# Designing a nanobody against a Nitrosospira DUF4398 protein

Target sequence: MKTKIRKLWVVFSISGLTASCAQMDSHEAIQDPSIRMAVENAVTQCDHYVLAEHFEDAARKMLVKVEEKKALLEQYEKIRLYGWQSHNLKSRTSVLIRKYEQAAQSNMRHASSQRQKAHEFEGQYLRHDSL

Starting nanobody sequence: EVQLQASGGGLVQAGGSLRLSCAASRSISSKDIMGWYRQAPGKQRELVASILGSGAIGYPDSVKGRFAISRDNAENTVYLQMNSLKPEDTAVYYCNTYSPGGREFWGQGTQVTVSS

Predicted complex (target, then binder):
Amino acid sequence: MKTKIRKLWVVFSISGLTASCAQMDSHEAIQDPSIRMAVENAVTQCDHYVLAEHFEDAARKMLVKVEEKKALLEQYEKIRLYGWQSHNLKSRTSVLIRKYEQAAQSNMRHASSQRQKAHEFEGQYLRHDSL
Amino acid sequence: EVQLQASGGGLVQAGGSLRLSCAASRSISSKDIMGWYRQAPGKQRELVASILGSGAIGYPDSVKGRFAISRDNAENTVYLQMNSLKPEDTAVYYCNTYSPGGREFWGQGTQVTVSS
Repeated sequence: MKTKIRKLWVVFSISGLTASCAQMDSHEAIQDPSIRMAVENAVTQCDHYVLAEHFEDAARKMLVKVEEKKALLEQYEKIRLYGWQSHNLKSRTSVLIRKYEQAAQSNMRHASSQRQKAHEFEGQYLRHDSL
Repeated sequence: EVQLQASGGGLVQAGGSLRLSCAASRSISSKDIMGWYRQAPGKQRELVASILGSGAIGYPDSVKGRFAISRDNAENTVYLQMNSLKPEDTAVYYCNTYSPGGREFWGQGTQVTVSS
């Protein structure tokens, strides 16, 4: 019975879970193939408004994650048991906050671009009510 | 929540045609992007057709001119007409919907096999 072989199999299983977490959400909607294809093929004012909403909703989702991680970071600032452990947790949490903030900004830039393109087609499309 | 059911796969000879269907459990929003993807063994899943709620359509070069996506709003169904099939089109085909907020819903795949 080879204990090392079975431990190796378990390690690969854990790595699979980690890879799955890395795929969790599209932090930037533009990286989704269906979104990219839709951006390339949008032709009407309505198409651009629909895409803008997709990007805006993706940005809002990222901002919710930012607020969640900021609350967690505040809790870590209150925990002073071990300075090096507190520093590690704060650093990792701060990295996630920056990632989510950058994704929110990217999504909002794309949303603004789509709304600008929708305005360029003014008069070709019935007015959408506000989002 | 949308549940998607893909069907219409099968075995066909090269040069043949198949029509895939993707039935949605509920009305599809005009804000949803519908798509067909395929995945061959050992390859990454790839988009082969997309359609916006307005009906704007896109294809990658690998299938352009051979595949056609369409939508039947009355039936809440999206179709993929596949013509001039080649052995390299052999894959499991999936439909999906991409909703605002980055929510994706996937159908079960349907196998398409193109023999030489």

The target is a DUF4398 domain-containing protein, or possibly one domain of it, from an unclassified Nitrosospira. The site is mostly helical, with acidic, polar and hydrophobic side chains. At the start, the nanobody's CDR1 meets target Glu53 and His54, CDR2 meets Ala38 and Asp47, and CDR3 meets Asp32, Ile35, Glu53 and His54. Framework Leu47 rests on target Pro33 and Met37.

All structures and effects here come from computer prediction, not experiment. Residues are numbered sequentially along each chain, without an antibody numbering scheme. Every candidate is an edited nanobody compared with the baseline, the best design up to that point.

## CDR2 and its surroundings

Q: What does S50R, in CDR2, do to the starting design?

A: Predicted binding is greatly reduced. Binder Ser50 only grazes target Met37, and with arginine the complex has no reliable placement. A long, charged side chain may not fit here, though there are no new contacts to confirm that.

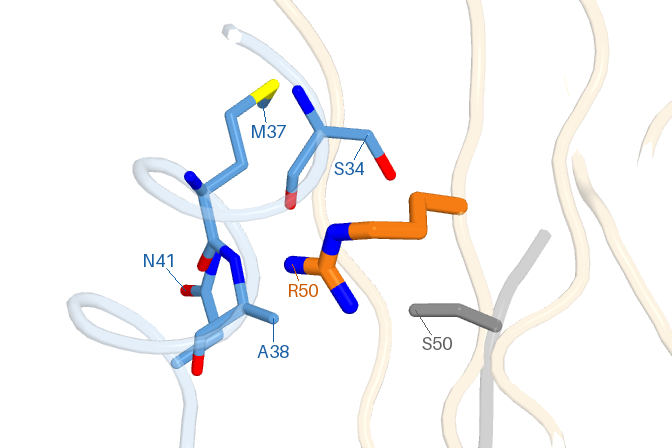
S50R near target Ser34, Met37, Ala38 and Asn41, with the old side chain in gray, the new one in orange and target residues in blue. Throughout, dashed lines are the polar contacts of just the one model drawn; only those that persist from model to model count as bonds in the text.

Q: How does G58P, also in CDR2, fare?

A: The candidate is a far poorer predicted binder. Binder Gly58 lies lightly against target Met37 and Asn41, while the proline version yields no trustworthy pose. Glycine may supply a close approach or a backbone shape that proline cannot.

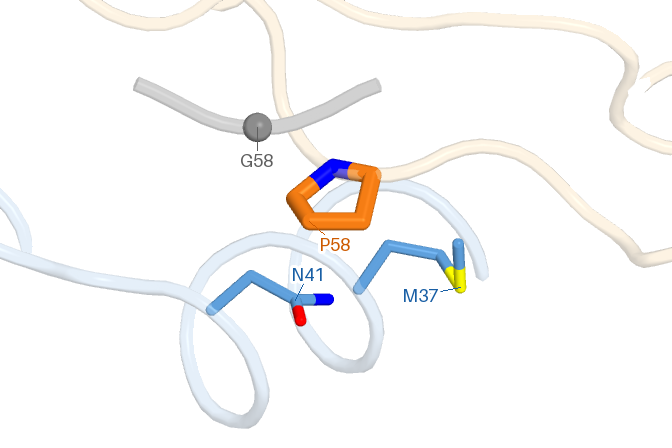
G58P beside target Met37 and Asn41.

Q: What about G58F together with P100F in CDR3?

A: The pair is predicted to be very harmful. In the baseline, binder Gly58 skims target Met37 and Asn41, and binder Pro100 sits against Glu53 and His54. With two phenylalanines, the binding mode is uncertain. Both replacements of Gly58 fit the idea of a tight space, but P100F could also be responsible here.

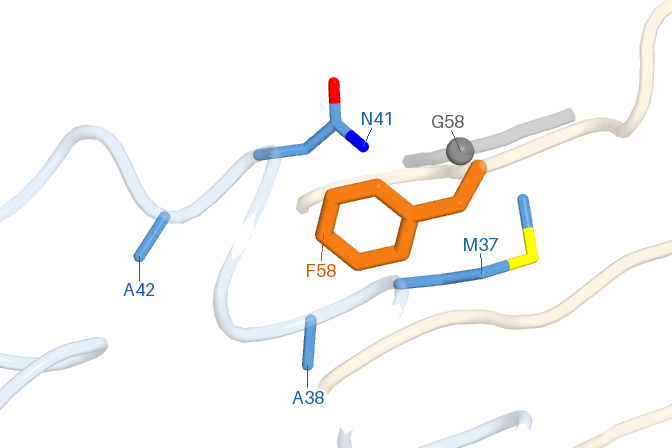
G58F with target Met37, Ala38, Asn41 and Ala42.

Q: What is the effect of A56P, in CDR2?

A: Predicted binding is improved, and this candidate becomes the baseline. Binder Ala56 hardly reaches target Asn41 and Asp47, whereas proline packs against both. Elsewhere, binder Ile33 gains target Ile35, binder Leu47 and Ser50 gain target Ser34, and binder Leu52 loses Ala38. The ring probably fills a small gap and stiffens the loop in a useful shape.

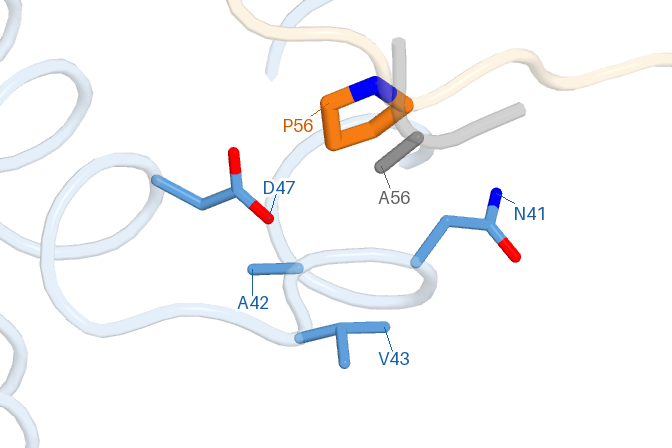
A56P among target Asn41, Ala42, Val43 and Asp47.

Q: What follows from K31N in CDR1 combined with S50A?

A: Predicted binding is sharply reduced. Binder Lys31 forms a salt bridge with target Glu53. Asparagine keeps the contact with target Val50 and the backbone hydrogen bond to His54, but offers Glu53 only a neutral hydrogen bond. Binder Ala50 gives up serine's packing on target Ser34, and binder Leu52 and Pro60 lose Val50 and Met37, respectively. The missing charge pair is a plausible cause, but the edits cannot be separated.

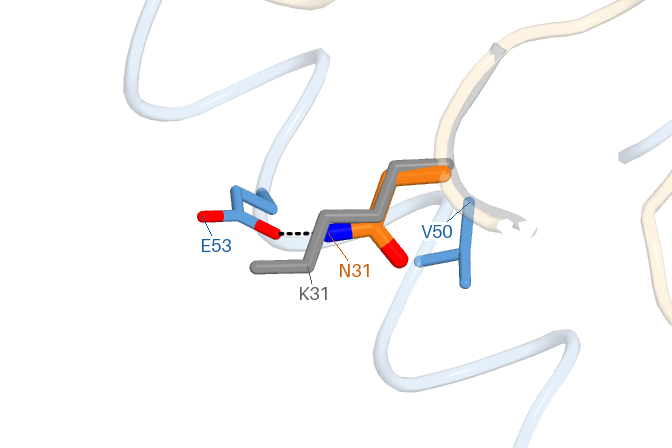
K31N facing target Val50 and Glu53.

## CDR3 and CDR1

Q: How do Y98M and G101Y, both in CDR3, compare with the baseline?

A: They give a better predicted binder, and both are carried forward. Binder Met98 retains target Ile35 but loses tyrosine's packing on His54 and its hydrogen bonds to Asp32 and Ser34. Binder Tyr101 keeps glycine's backbone hydrogen bond to target Asp57 and adds packing against Glu53, Asp57 and Arg60. An aromatic ring can lie along the carbon portions of charged side chains, which may explain the gain, although neither edit is tested alone.

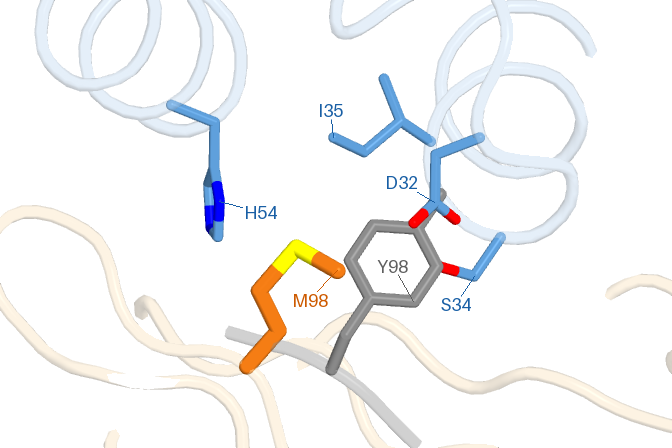
Y98M near target Asp32, Ser34, Ile35 and His54.

Q: What does S30R do in CDR1?

A: It is predicted to be harmless, with no clear benefit, so the baseline stays. Binder Ser30 brushes target Val50, and arginine brushes both Val50 and Cys46. Such faint contacts suggest a tolerant position at the rim of the interface.

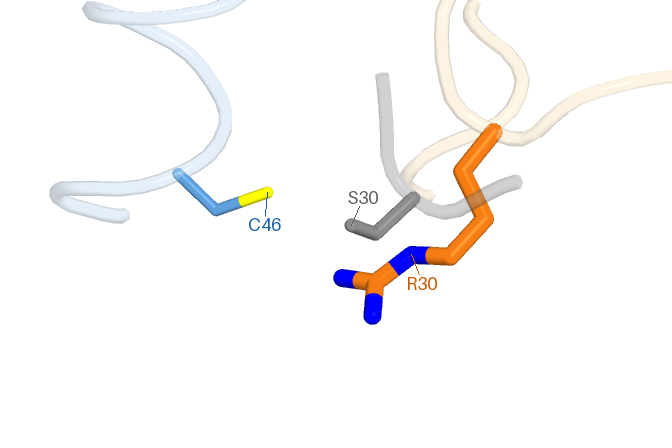
S30R next to target Cys46.

Q: And S30T with the CDR3 edits Y101W and G102V?

A: Predicted binding is essentially unchanged, and the edits are not kept. Binder Thr30 is as marginal as serine. Binder Trp101 preserves the contacts with target Asp57 and Arg60, reaches Glu56 and hydrogen-bonds to Glu53. Binder Val102 loses glycine's backbone hydrogen bond to target Lys61, while binder Ile57 gains one to Asn41 and Met98 picks up target Asp32. Gains and losses may cancel.

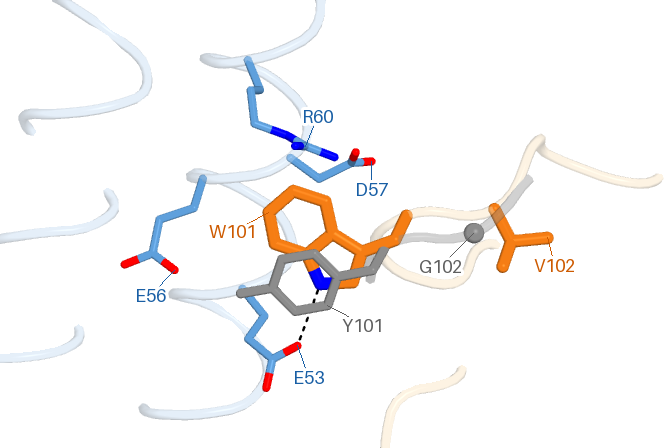
Y101W and G102V with target Glu53, Glu56, Asp57 and Arg60.

## Across the three loops

Q: What happens with S50H and P56L in CDR2?

A: The candidate is a much poorer predicted binder. In the baseline, binder Ser50 fits against target Ser34, and binder Pro56 against Asn41 and Asp47. No dependable pose emerges with the larger residues. Crowding at position 50, loss of the rigid proline, or both could account for this.

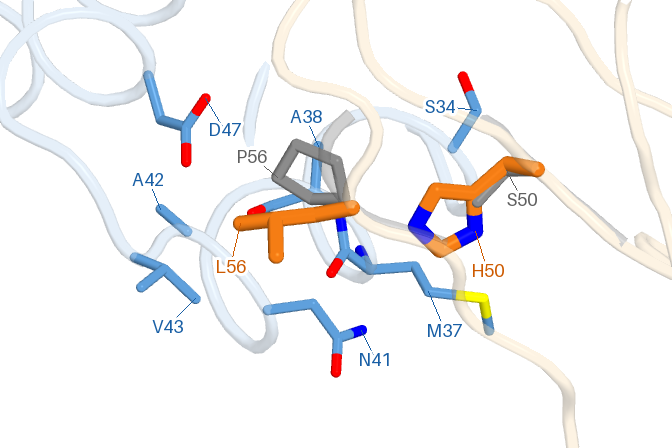
P56L and S50H overlaid on the baseline pose, near target Ser34, Met37, Asn41 and Asp47.

Q: How does I33W in CDR1 fare alongside P100T and Y101H in CDR3?

A: Together they are predicted to be very harmful. Binder Ile33 and Pro100 both contact target His54 in the baseline, and binder Tyr101 covers Glu53, Asp57 and Arg60. The edited nanobody cannot be placed with confidence. Reshaping so much of one patch may spoil the fit, but no single edit can be blamed.

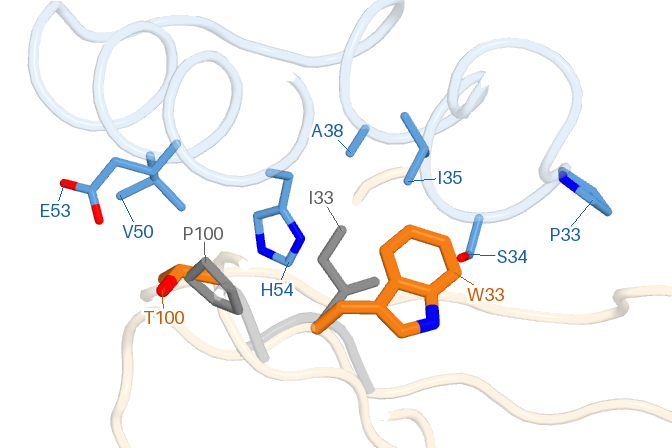
I33W and P100T overlaid on the baseline pose, near target Ile35, Val50, Glu53 and His54.

Q: What is the result of combining S30R, M98Y and S99R?

A: Predicted binding is improved, and all three edits enter the baseline. Binder Arg30 now packs against target Cys46. The restored Tyr98 trades target Ile35 for His54 and recovers its hydrogen bonds to Asp32 and Ser34. Binder Arg99 only skims target His54 and Asp57, though its charge may suit this acidic surface.

Binder Ile57 also gains a backbone hydrogen bond to target Asn41, and binder Glu104 is no longer close to the like-charged target Asp32. Against that, binder Tyr101 loses its packing on Glu53, and Gly102 its bond to target Lys61. S30R alone made little difference, so the CDR3 edits probably contribute, in unknown shares.

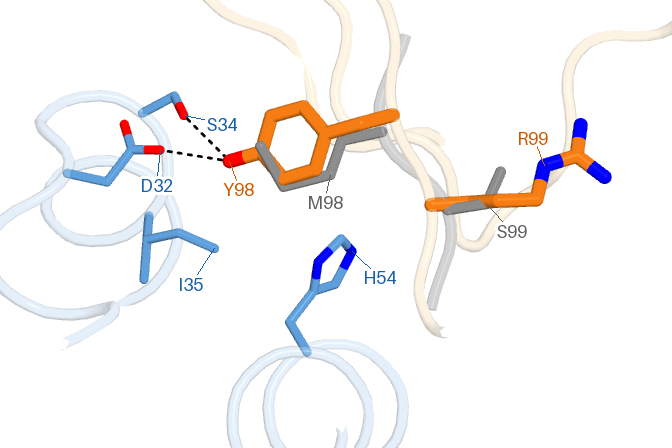
M98Y and S99R with target Asp32, Ser34, Ile35 and His54.

Q: What do K31F and P100L do to this baseline?

A: Predicted binding is strongly reduced. Binder Phe31 keeps target Val50 and the backbone bond to His54 but loses Glu53, including the salt bridge. Binder Leu100 touches the same residues as proline did. Binder Arg30, Leu52 and Ile57 also lose contacts, while Tyr98, Tyr101 and Gly102 gain some. As with K31N, removing the positive charge accompanies a large drop, but again a second edit clouds the cause.

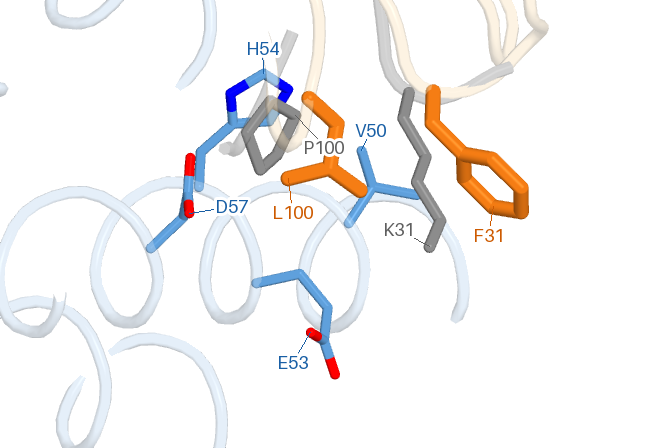
K31F and P100L near target Val50, Glu53, His54 and Asp57, with the baseline overlaid on the new pose.

## The CDR2 face

Q: How does the pair S50A and Y59A perform?

A: It makes a far poorer predicted binder. Binder Ser50 packs against target Ser34 and binder Tyr59 just reaches Met37, but the double alanine version has no convincing pose. Either edit might remove support that this face needs.

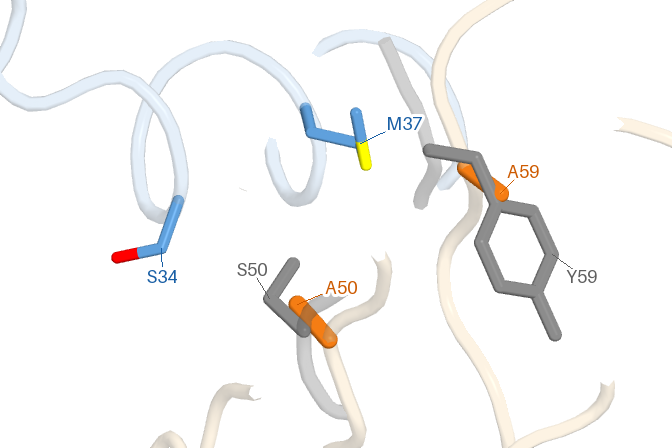
S50A and Y59A beside target Ser34 and Met37.

Q: What does Y59S do alone?

A: It is predicted to be very harmful. Serine, like tyrosine, makes only glancing contact with target Met37. Binder Leu52 gains target Asp47 and binder Arg30 loses Cys46, but these changes hardly explain so large a drop. The tyrosine may support the nanobody's own structure, which would also fit the result with Y59A.

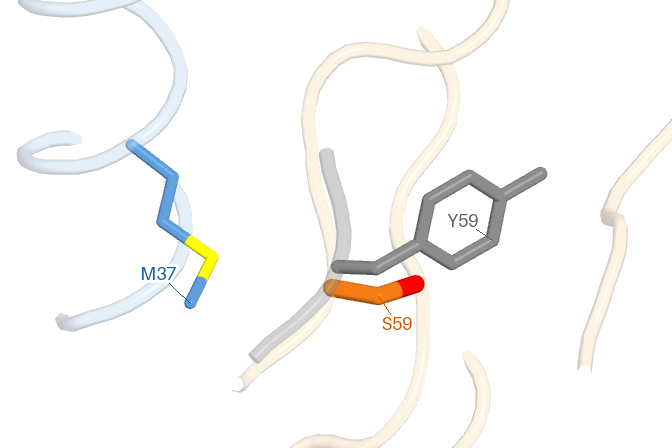
Y59S near target Met37, with the baseline overlaid on the new pose.

Q: What comes of S54G, P56V and Y98R together?

A: Predicted binding is greatly reduced, and the nanobody shifts on the target. Binder Gly54 lacks the hydroxyl that hydrogen-bonded to target Asp47. Binder Val56 keeps Asp47 but exchanges Asn41 for Ala38 and Val50. Binder Arg98 forms a salt bridge with target Asp32 in place of tyrosine's hydrogen bonds and His54 packing. Binder Lys31 loses its packing on target Val50 and Glu53 and pairs with Asp57. The new salt bridges apparently do not make up for the disturbed fit.

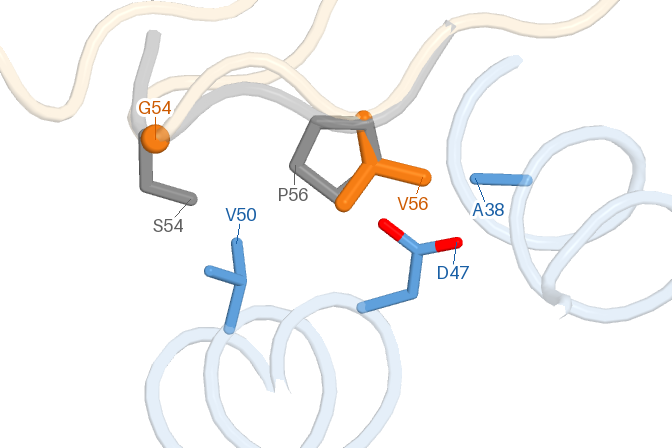
P56V and S54G near target Ala38, Asp47 and Val50, with the baseline overlaid on the new pose.

Q: What is the effect of L52I?

A: The candidate is a much poorer predicted binder, and the baseline stays. Binder Leu52 nestles against target Val50 and Leu51, whereas isoleucine contacts Ile35 and His54 in a shifted pose. Binder Ser54 loses its hydrogen bond to target Asp47, and binder Arg30 and Lys31 lose Cys46 and Val50, respectively, despite new contacts from Lys31 and Pro56. Isoleucine is the same size as leucine but branches nearer the backbone, so shape seems to matter here.

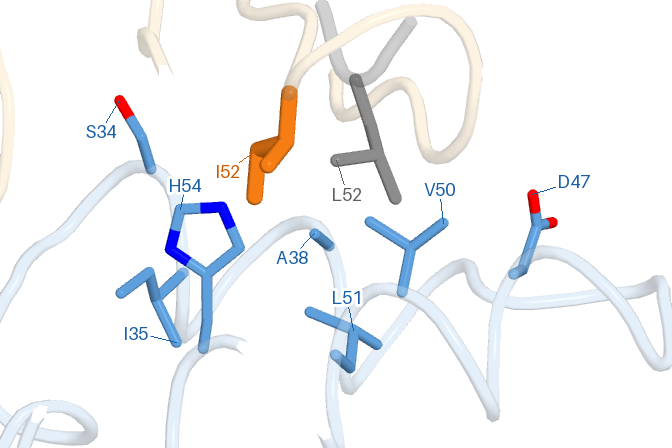
L52I among target Ile35, Asp47, Val50, Leu51 and His54.

## What the target asks of a binder

The best design carries S30R, A56P, S99R and G101Y, with Tyr98 back as it began. It is a far better predicted binder than the starting nanobody, although its modelled interface is only moderately confident.

Final sequence: EVQLQASGGGLVQAGGSLRLSCAASRSISRKDIMGWYRQAPGKQRELVASILGSGPIGYPDSVKGRFAISRDNAENTVYLQMNSLKPEDTAVYYCNTYRPYGREFWGQGTQVTVSS

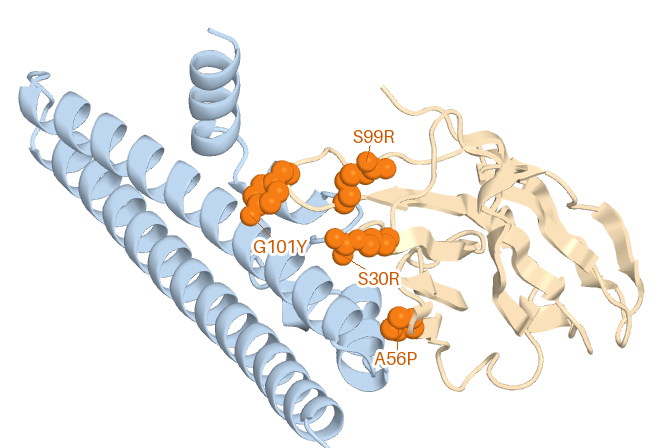
The whole final complex, with the target in pale blue, the binder in pale orange and side chains that differ from the start as orange spheres.

In CDR2, the predictions favor a close, compact fit: binder Pro56 against target Asn41 and Asp47, Leu52 against target Val50 and Leu51, and Ser54 hydrogen-bonded to Asp47. They also favor keeping binder Ser50, Gly58 and Tyr59, modest as their contacts look. Framework Leu47 and Pro60, neither of them varied, cover target Met37.

Around target Glu53 and His54, the favored designs keep a positive Lys31 and the nonpolar Ile33 and Pro100, though this evidence comes from combined edits. In CDR3, they place an aromatic residue at binder position 101 against target Asp57 and Arg60, with tyrosine or tryptophan both accommodated. The best also has binder Tyr98 hydrogen-bonded to target Asp32 and Ser34, and Arg99 near Asp57. Binder position 30 appears tolerant.

The clearest things to avoid, each predicted to be very harmful alone, are arginine at binder position 50, isoleucine at 52, proline at 58 and serine at 59. With less certainty, the predictions also argue against removing the charge at 31 or replacing the prolines at 56 and 100.